# Recognition of a methionine-rich surface on an SCP2 domain

One methionine, projecting from a helix of a bacterial SCP2 domain-containing protein, lay amid the aromatic side chains of a 93-residue minibinder. More methionines lined the site, giving it a nonpolar and pliable surface. All structures and binding outcomes described here were computational estimates, and none was measured.

Target sequence: MSLQILTDRITSILGTDSGLDATIKFKTDEGYVFIDSKVVPHTISNLDEDAECTFDVSVKNALKLLEGDLNPMMALMTGKLKIEGDMGVAMTIAKRFGGK

Starting binder sequence: NIKVSDKAVKIFLMFFAVYKFPDEDFDPKDIEIMGKNADKVKKKLEEFFEIKEKVENEEDEKKKEKTLEKALNKVEKENKKLVEEFLKLKRAQ

The predicted pose of the binder on its target:
Amino acid sequence: MSLQILTDRITSILGTDSGLDATIKFKTDEGYVFIDSKVVPHTISNLDEDAECTFDVSVKNALKLLEGDLNPMMALMTGKLKIEGDMGVAMTIAKRFGGK
Amino acid sequence: NIKVSDKAVKIFLMFFAVYKFPDEDFDPKDIEIMGKNADKVKKKLEEFFEIKEKVENEEDEKKKEKTLEKALNKVEKENKKLVEEFLKLKRAQ
Repeated sequence: MSLQILTDRITSILGTDSGLDATIKFKTDEGYVFIDSKVVPHTISNLDEDAECTFDVSVKNALKLLEGDLNPMMALMTGKLKIEGDMGVAMTIAKRFGGK
Repeated sequence: NIKVSDKAVKIFLMFFAVYKFPDEDFDPKDIEIMGKNADKVKKKLEEFFEIKEKVENEEDEKKKEKTLEKALNKVEKENKKLVEEFLKLKRAQ
């Protein structure tokens, strides 16, 4: 249920044509949110697929980050958020989701 | 002694730059350049993790959080200096 809330929130933030041109995965304690933003409309699923950038984060903490209730610097430093993959993709995602 | 990889330093630096300088248009090459000059930031990150380890068993969660926030502020202050120096050089070109 909360994974679906996260999936719906990501879908809402990105829309159908975000311009990200990347594959992104959120790896969570409740499952996956995989986004292929290289196609229009973007595809989003809860399948575990290989992505150019992976954010390892619990659903609870992901929602807190999106709502501005968790400092992303503290999340990185305390291990609540881990990032693997392409740095350019990671930077683009951080701008889109962390930008206010 | 806790050691922080260069990759970890660049990830923190990238998030800091994007989060704290939202009006600047950084690219991955900018992060790589700043990362090569980030020895002071790396040392502050290592100090943060030493503090985090020392307070791991602290039962007062508010005290633990305040201690970690103070340590994070020191990292961010050093990171801000690095980003501002980079921007000064970039703008001089």

That methionine was target Met73, surrounded by Phe12, Phe15, Phe16 and Tyr19 of the binder's first helix. The second binder helix covered target Met77, Met87 and Met91, and the third reached target Met74. From a loop, binder Asp25 formed a salt bridge with target Lys95. Each design was built on and compared with the working design, the best one up to that point.

## Leu45Met and Glu69Tyr

Together, Leu45Met and Glu69Tyr were expected to enhance affinity. Binder Met45, in the second helix, kept the leucine's contact with target Met77, while Tyr69, in the third, retained target Met74 and added Asn71. Binder Phe48 also reached target Met74. Neither mutation could be credited alone, and both entered the working design.

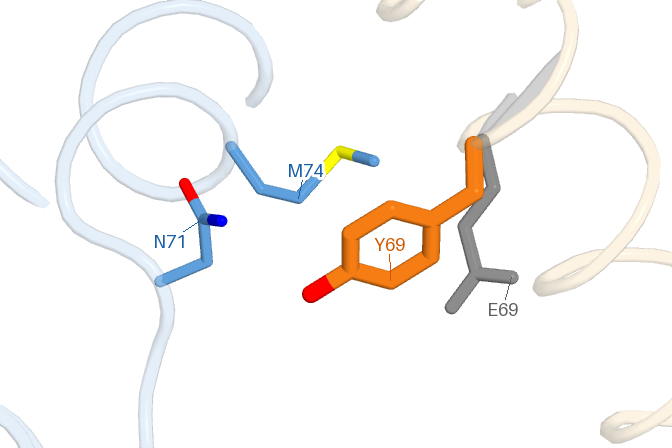
Glu69Tyr beside target Asn71 and Met74, with the old side chain gray, the new one orange and target residues blue. Each close-up shows one of several predicted models, with close polar atoms joined by dashes; the description keeps to bonds found in a majority of the models.

## Lys52His

Lys52His left predicted affinity about the same. Either side chain rested against target Thr78 from the second helix, and binder Phe48 now joined that contact. The imidazole apparently served as well as lysine's methylene chain, and the working design stood.

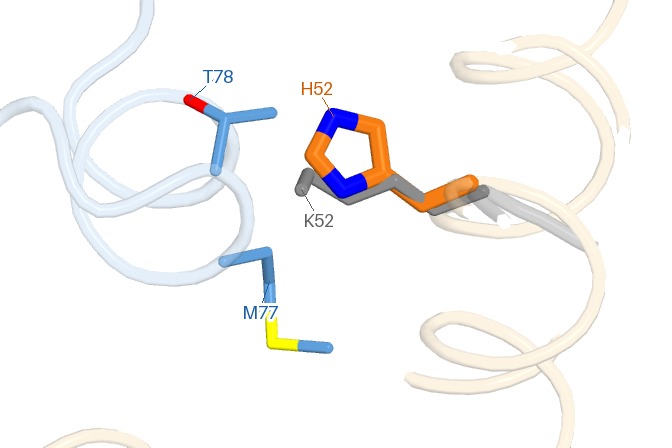
Lys52His with target Met77 and Thr78.

## Phe12Val, Asp27His, Pro28Ala and Phe48Ile

Combining Phe12Val, Asp27His, Pro28Ala and Phe48Ile gave a predicted loss. Binder position 12 exchanged target Met73 for Leu76, position 28 shifted from target Met91 to Met87, and position 48 lost target Met74. Removing two aromatic rings, which pair well with methionine sulfur, may have been the cost. The set was dropped.

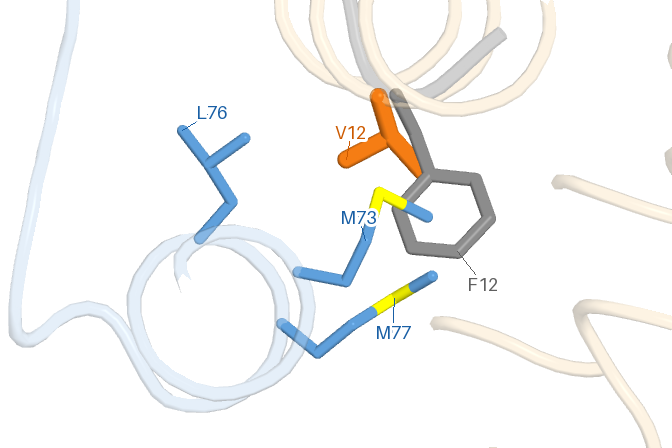
Phe12Val with target Met73, Leu76 and Met77.

## Lys7Glu, Met14Leu, Phe15Leu and Asp27Ser

No appreciable change in affinity was predicted for Lys7Glu, Met14Leu, Phe15Leu and Asp27Ser. Charge reversal at binder position 7 removed a salt bridge to target Glu84. Binder Leu14 kept the methionine's partners, whereas Leu15 covered less of the target than phenylalanine had. Opposing effects may have cancelled, and the combination was not adopted.

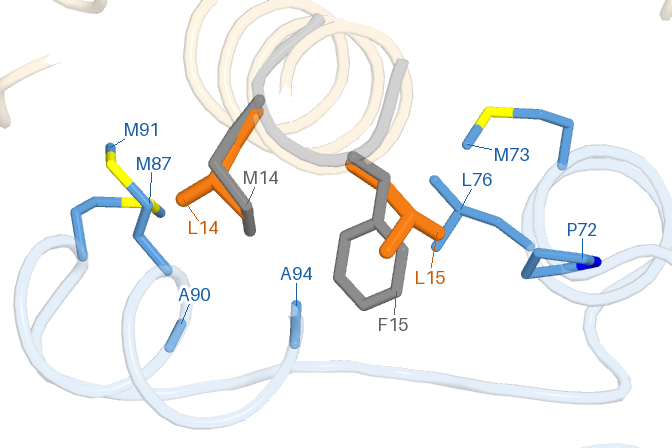
Phe15Leu and Met14Leu among target Pro72, Met73, Leu76, Met87, Ala90, Met91 and Ala94.

## Met14Ile, Phe49Tyr, Leu72Trp and Glu76Ile

The design carrying Met14Ile, Phe49Tyr, Leu72Trp and Glu76Ile was expected to reduce affinity. Binder Tyr49 gained a hydrogen bond to the backbone of target Met77, a residue that binder Trp72 also reached. However, binder Ile14 lost target Ala90, and Phe15 lost target Met73. The added contacts apparently did not compensate, and the working design was retained.

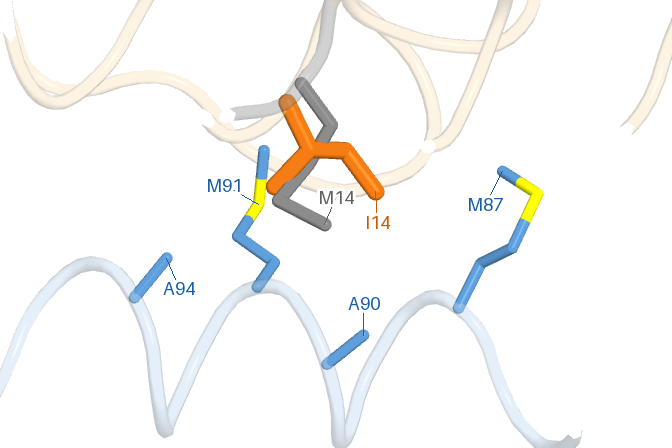
Met14Ile with target Met87, Ala90, Met91 and Ala94.

## Phe12Trp and Ile31Met

A predicted loss followed Phe12Trp and Ile31Met. Both positions kept their partners, but binder Ile11, Met14 and Phe15 parted from target Leu76, Met87 and Pro72, respectively. The bulkier indole may have displaced the first helix, although its effect was not isolated. Neither mutation was kept.

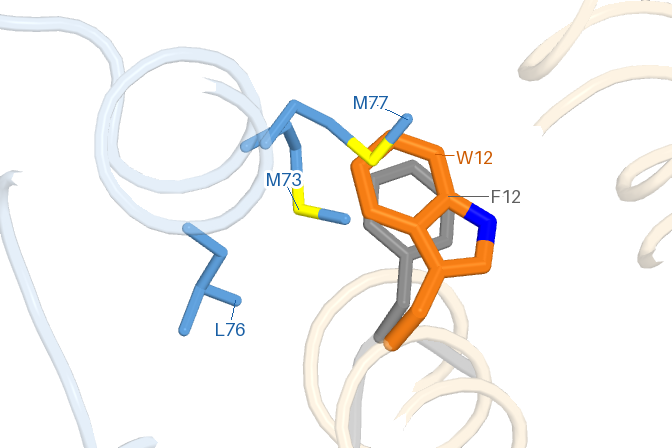
Phe12Trp with target Met73, Leu76 and Met77.

## Ile11Leu

Ile11Leu was predicted to be neutral for affinity. This first-helix side chain stayed on target Ile83 and traded target Leu76 for Met87. One nonpolar contact seemed to substitute for another, and isoleucine remained in the working design.

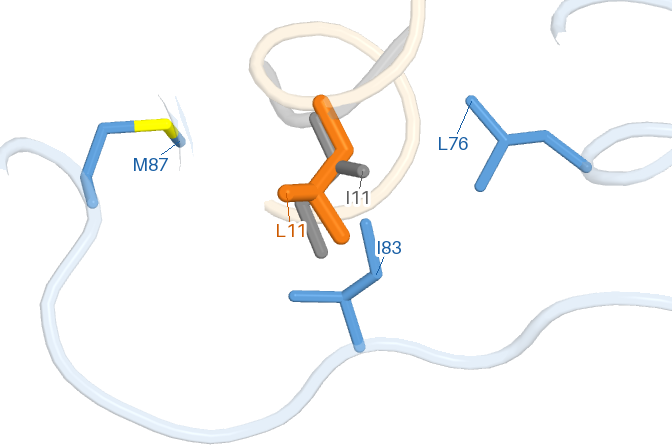
Ile11Leu with target Leu76, Ile83 and Met87.

## Phe26Glu and Met45Phe

Pairing Phe26Glu with Met45Phe produced a large predicted loss. Binder Phe26 had grazed target Met91 and Lys95, and Met45 had lain against target Met77. The variant could not be placed reliably on the target, so its contacts offered no explanation. A new loop charge or crowding by a rigid ring might have contributed. Both mutations were discarded.

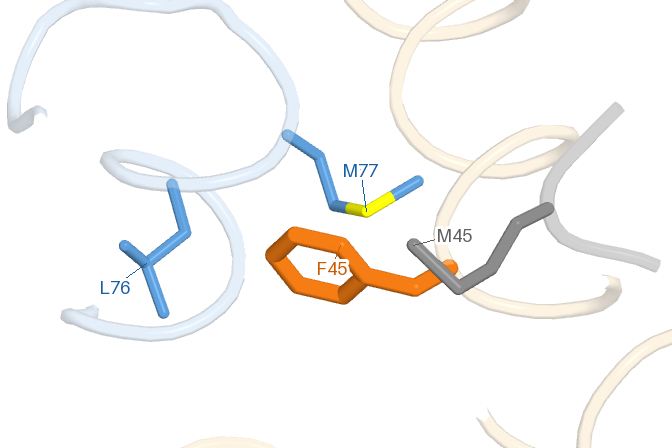
Met45Phe near target Leu76 and Met77, with the variant laid onto the earlier design's pose.

## Lys10Tyr, Val18Asp, Asp27Leu and Tyr69Leu

Lys10Tyr, Val18Asp, Asp27Leu and Tyr69Leu were expected to reduce affinity sharply. Binder Asp18 hydrogen-bonded to the backbone of target Lys95 but gave up valine's contact with target Ala94. Binder Tyr10 settled against target Met87, while Leu69 lost target Asn71. Stripping water from a carboxylate at position 18 was one plausible penalty. None was carried forward.

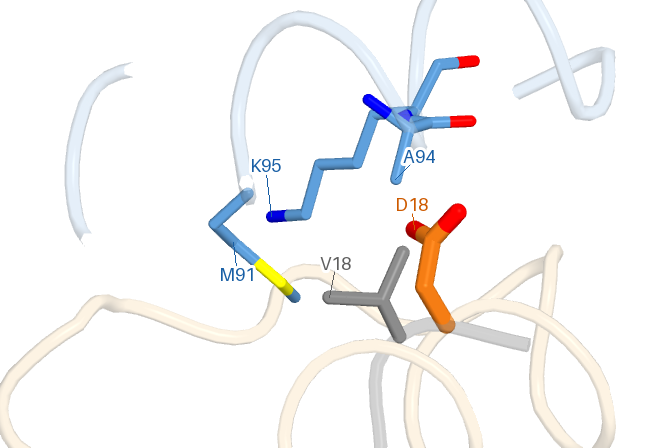
Val18Asp with target Met91, Ala94 and Lys95.

## Phe15Leu

On its own, Phe15Leu brought a predicted gain. Leucine kept target Pro72, Met73 and Leu76 while relinquishing Leu81, Ile83 and Ala94, and binder Phe12 newly reached target Leu76. The smaller side chain may have let the first helix seat more comfortably. Leu15 joined the working design, and its benefit suggested that its earlier companions had together offset it.

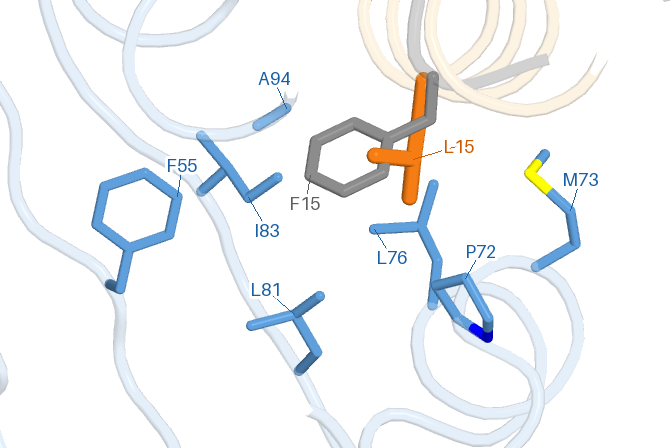
Phe15Leu among target Phe55, Pro72, Met73, Leu76, Leu81, Ile83 and Ala94.

## Met14Leu, Asp25Glu, Asp27Thr and Tyr69Glu

For Met14Leu, Asp25Glu, Asp27Thr and Tyr69Glu, the result was a predicted loss. Binder Leu14 preserved the methionine's contacts, and Glu69 lost target Asn71. Binder Glu25, despite its unchanged charge, only brushed target Lys95, suggesting that the salt bridge depended on side-chain length. The working design stayed as it was.

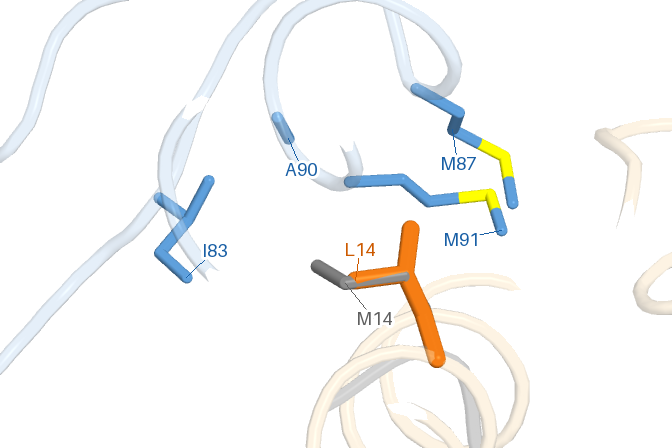
Met14Leu with target Ile83, Met87, Ala90 and Met91.

## Tyr69Glu

Tyr69Glu alone made little difference to expected affinity. Glutamate held target Met74 but not Asn71, while binder Glu76 gained target Met73. Tyrosine stayed in the working design but appeared dispensable, pointing to the other mutations as the source of the preceding predicted loss.

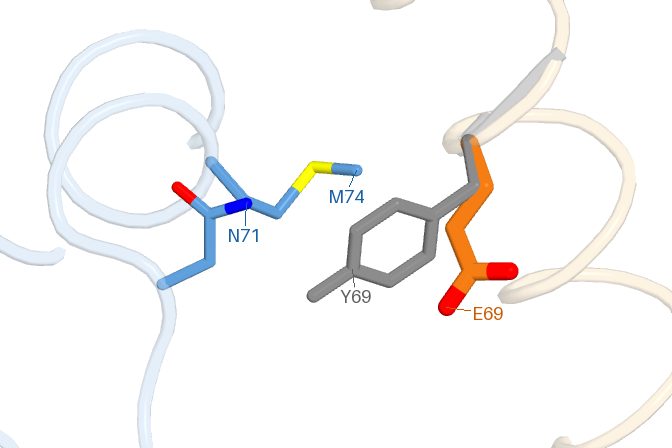
Tyr69Glu with target Asn71 and Met74.

## Val18Ser, Met34Leu, Tyr69Glu and Asn79Ser

Introducing Val18Ser, Met34Leu, Tyr69Glu and Asn79Ser was expected to enhance affinity. Binder Ser18 kept target Met91 and Ala94 but released Lys95, and positions 34 and 79 had no persistent target contact before or after. Binder Met14 and Leu15 gained target Ile83 as Ile11 lost it, and Tyr19 reached target Phe97. A small, uncharged serine may have allowed a closer approach, though it was not tested alone. All four were carried forward.

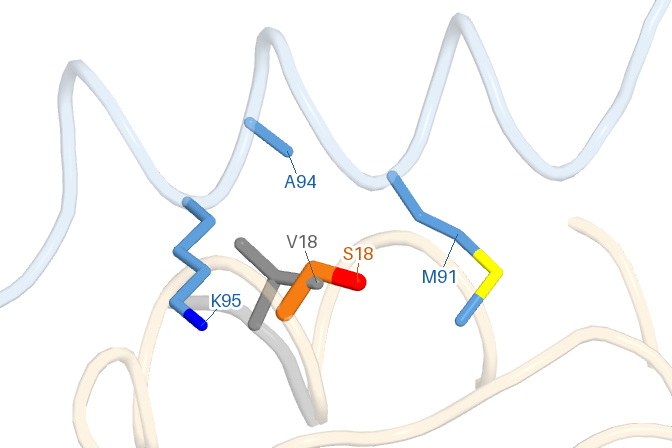
Val18Ser with target Met91, Ala94 and Lys95.

## Met14Ile, Leu15Ile, Met45Ile and Phe49Leu

Met14Ile, Leu15Ile, Met45Ile and Phe49Leu led to a predicted loss. Binder Ile14 lost target Ile83 and Ala90, Ile15 traded target Pro72 for Ala90, and Leu49 scarcely reached target Met77. Since every replacement was nonpolar, shape and reach probably made the difference. The set was rejected.

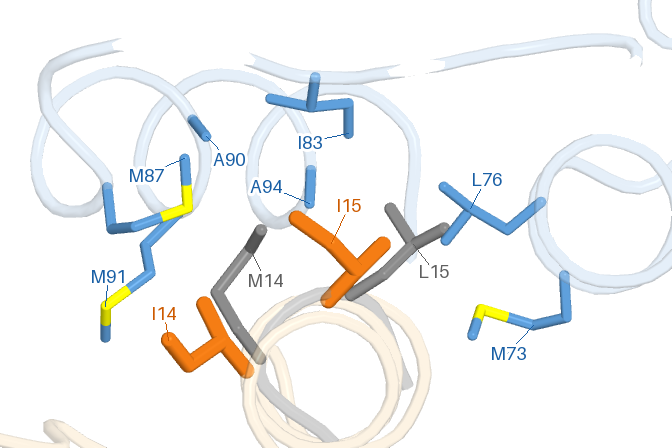
Leu15Ile and Met14Ile among target Met73, Leu76, Ile83, Met87, Ala90, Met91 and Ala94.

## Phe16Tyr

Predicted affinity held steady with Phe16Tyr. Both rings lay against target Met73, and the added hydroxyl found no hydrogen-bonding partner on the target. Phenylalanine was retained.

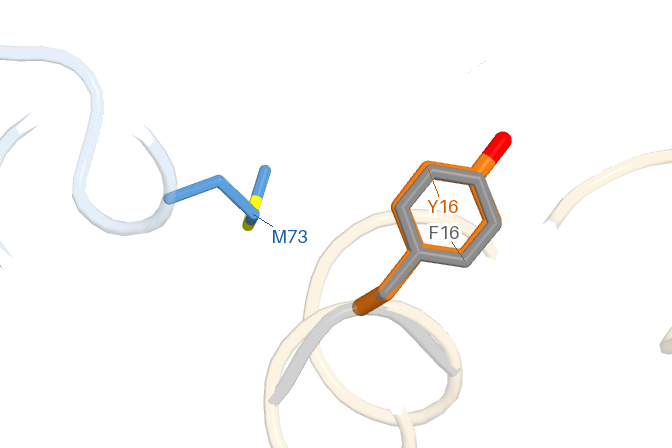
Phe16Tyr with target Met73.

## Met14Leu, Pro22Gln, Met45Ile and Asn57Asp

A large predicted loss accompanied Met14Leu, Pro22Gln, Met45Ile and Asn57Asp. In the binder loop, Gln22 hydrogen-bonded to the backbones of target Lys95, Gly98 and Gly99, where proline had nestled. Yet binder Leu14 kept only target Met91, and Ile11 and Phe12 both lost target Leu76. The polar bonds seemingly could not repay the lost nonpolar contact, and the design was set aside.

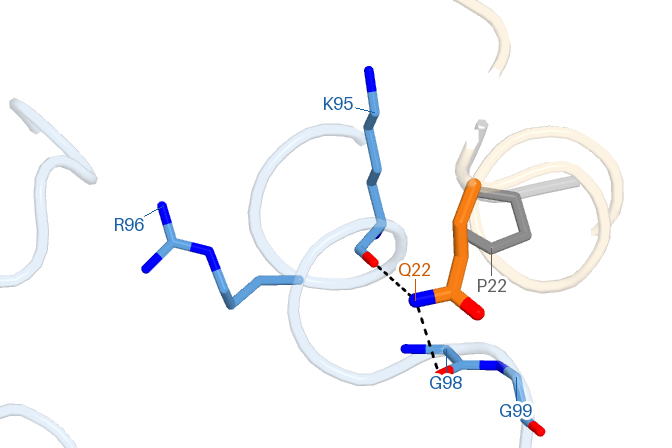
Pro22Gln with target Lys95, Arg96, Gly98 and Gly99.

## Lys20Arg

Lys20Arg was expected to leave affinity essentially unchanged. Arginine maintained this first-helix position's contact with target Met73 and added a hydrogen bond to the backbone of target Lys100. Competition from water may have limited that bond's value, and lysine stayed.

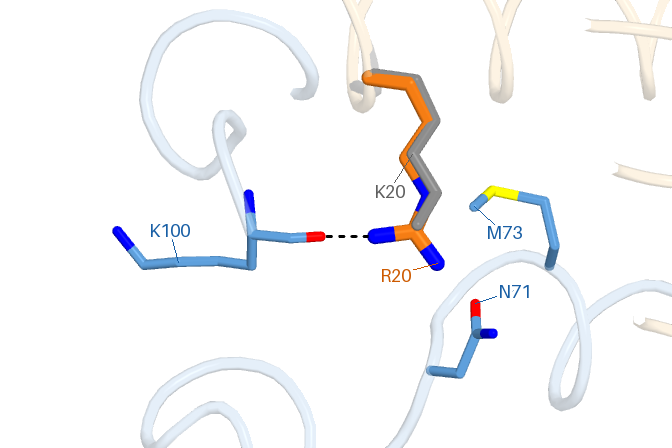
Lys20Arg with target Asn71, Met73 and Lys100.

## Met14Ile and Glu76Val

Met14Ile with Glu76Val was expected to reduce affinity. Binder Ile14 again lost target Ile83 and Ala90, and Val76 gave up glutamate's glancing contacts with target Asn71 and Met73. Binder Phe16 also lost target Met73. Isoleucine's shorter, branched chain was a plausible but unproven cause. Neither mutation was adopted.

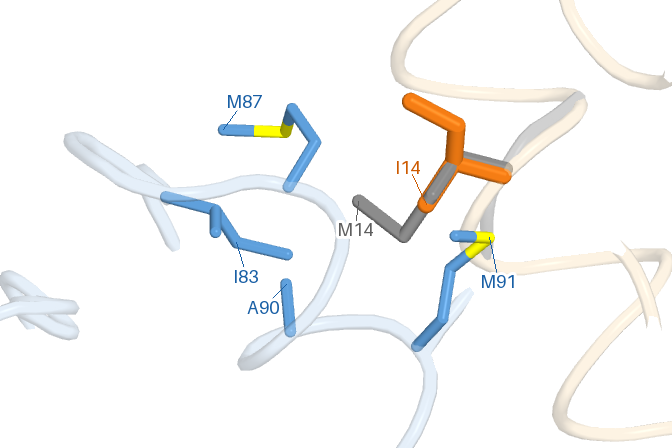
Met14Ile with target Ile83, Met87, Ala90 and Met91.

## The resulting binder

The best design overall differed from the start by Phe15Leu, Val18Ser, Met34Leu, Leu45Met and Asn79Ser, with position 69 back at glutamate. It showed a large predicted gain over the starting binder, and its interface was modelled with confidence.

Final binder sequence: NIKVSDKAVKIFLMLFASYKFPDEDFDPKDIEILGKNADKVKKKMEEFFEIKEKVENEEDEKKKEKTLEKALNKVEKESKKLVEEFLKLKRAQ

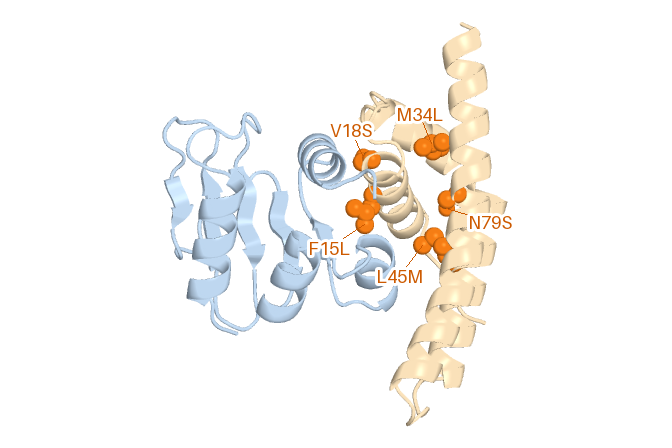
The final complex, with the target pale blue, the binder pale orange and side chains that differ from the start as orange spheres.

## What the target asked of a binder

The predictions favored nonpolar side chains fitted closely to the target's methionines. On the binder's first helix, that meant phenylalanine at 12 against target Met73, Leu76 and Met77, leucine rather than phenylalanine at 15, and phenylalanine or tyrosine at 16. Long, flexible Met14 spanned target Ile83, Met87, Ala90 and Met91. No design that replaced it gave a predicted gain, although it was never changed alone. A small, uncharged residue suited binder position 18, beside the aromatic Tyr19.

Elsewhere, the favored binder surrounded target Met77 with Met45, Phe48 and Phe49, covered target Met74 with Leu68 and Leu72, and kept Pro22 and the salt-bridging Asp25 beside target Lys95. Binder positions 11, 20, 52 and 69 each tolerated an alternative.

The changes to avoid were inferred from combined mutations: valine or tryptophan at 12, isoleucine at 14, aspartate at 18, glutamate at 25 or 26, and phenylalanine or isoleucine at 45. Extra side-chain hydrogen bonds to the target backbone never accompanied a predicted gain, and the predictions favored preserving the nonpolar fit over adding them.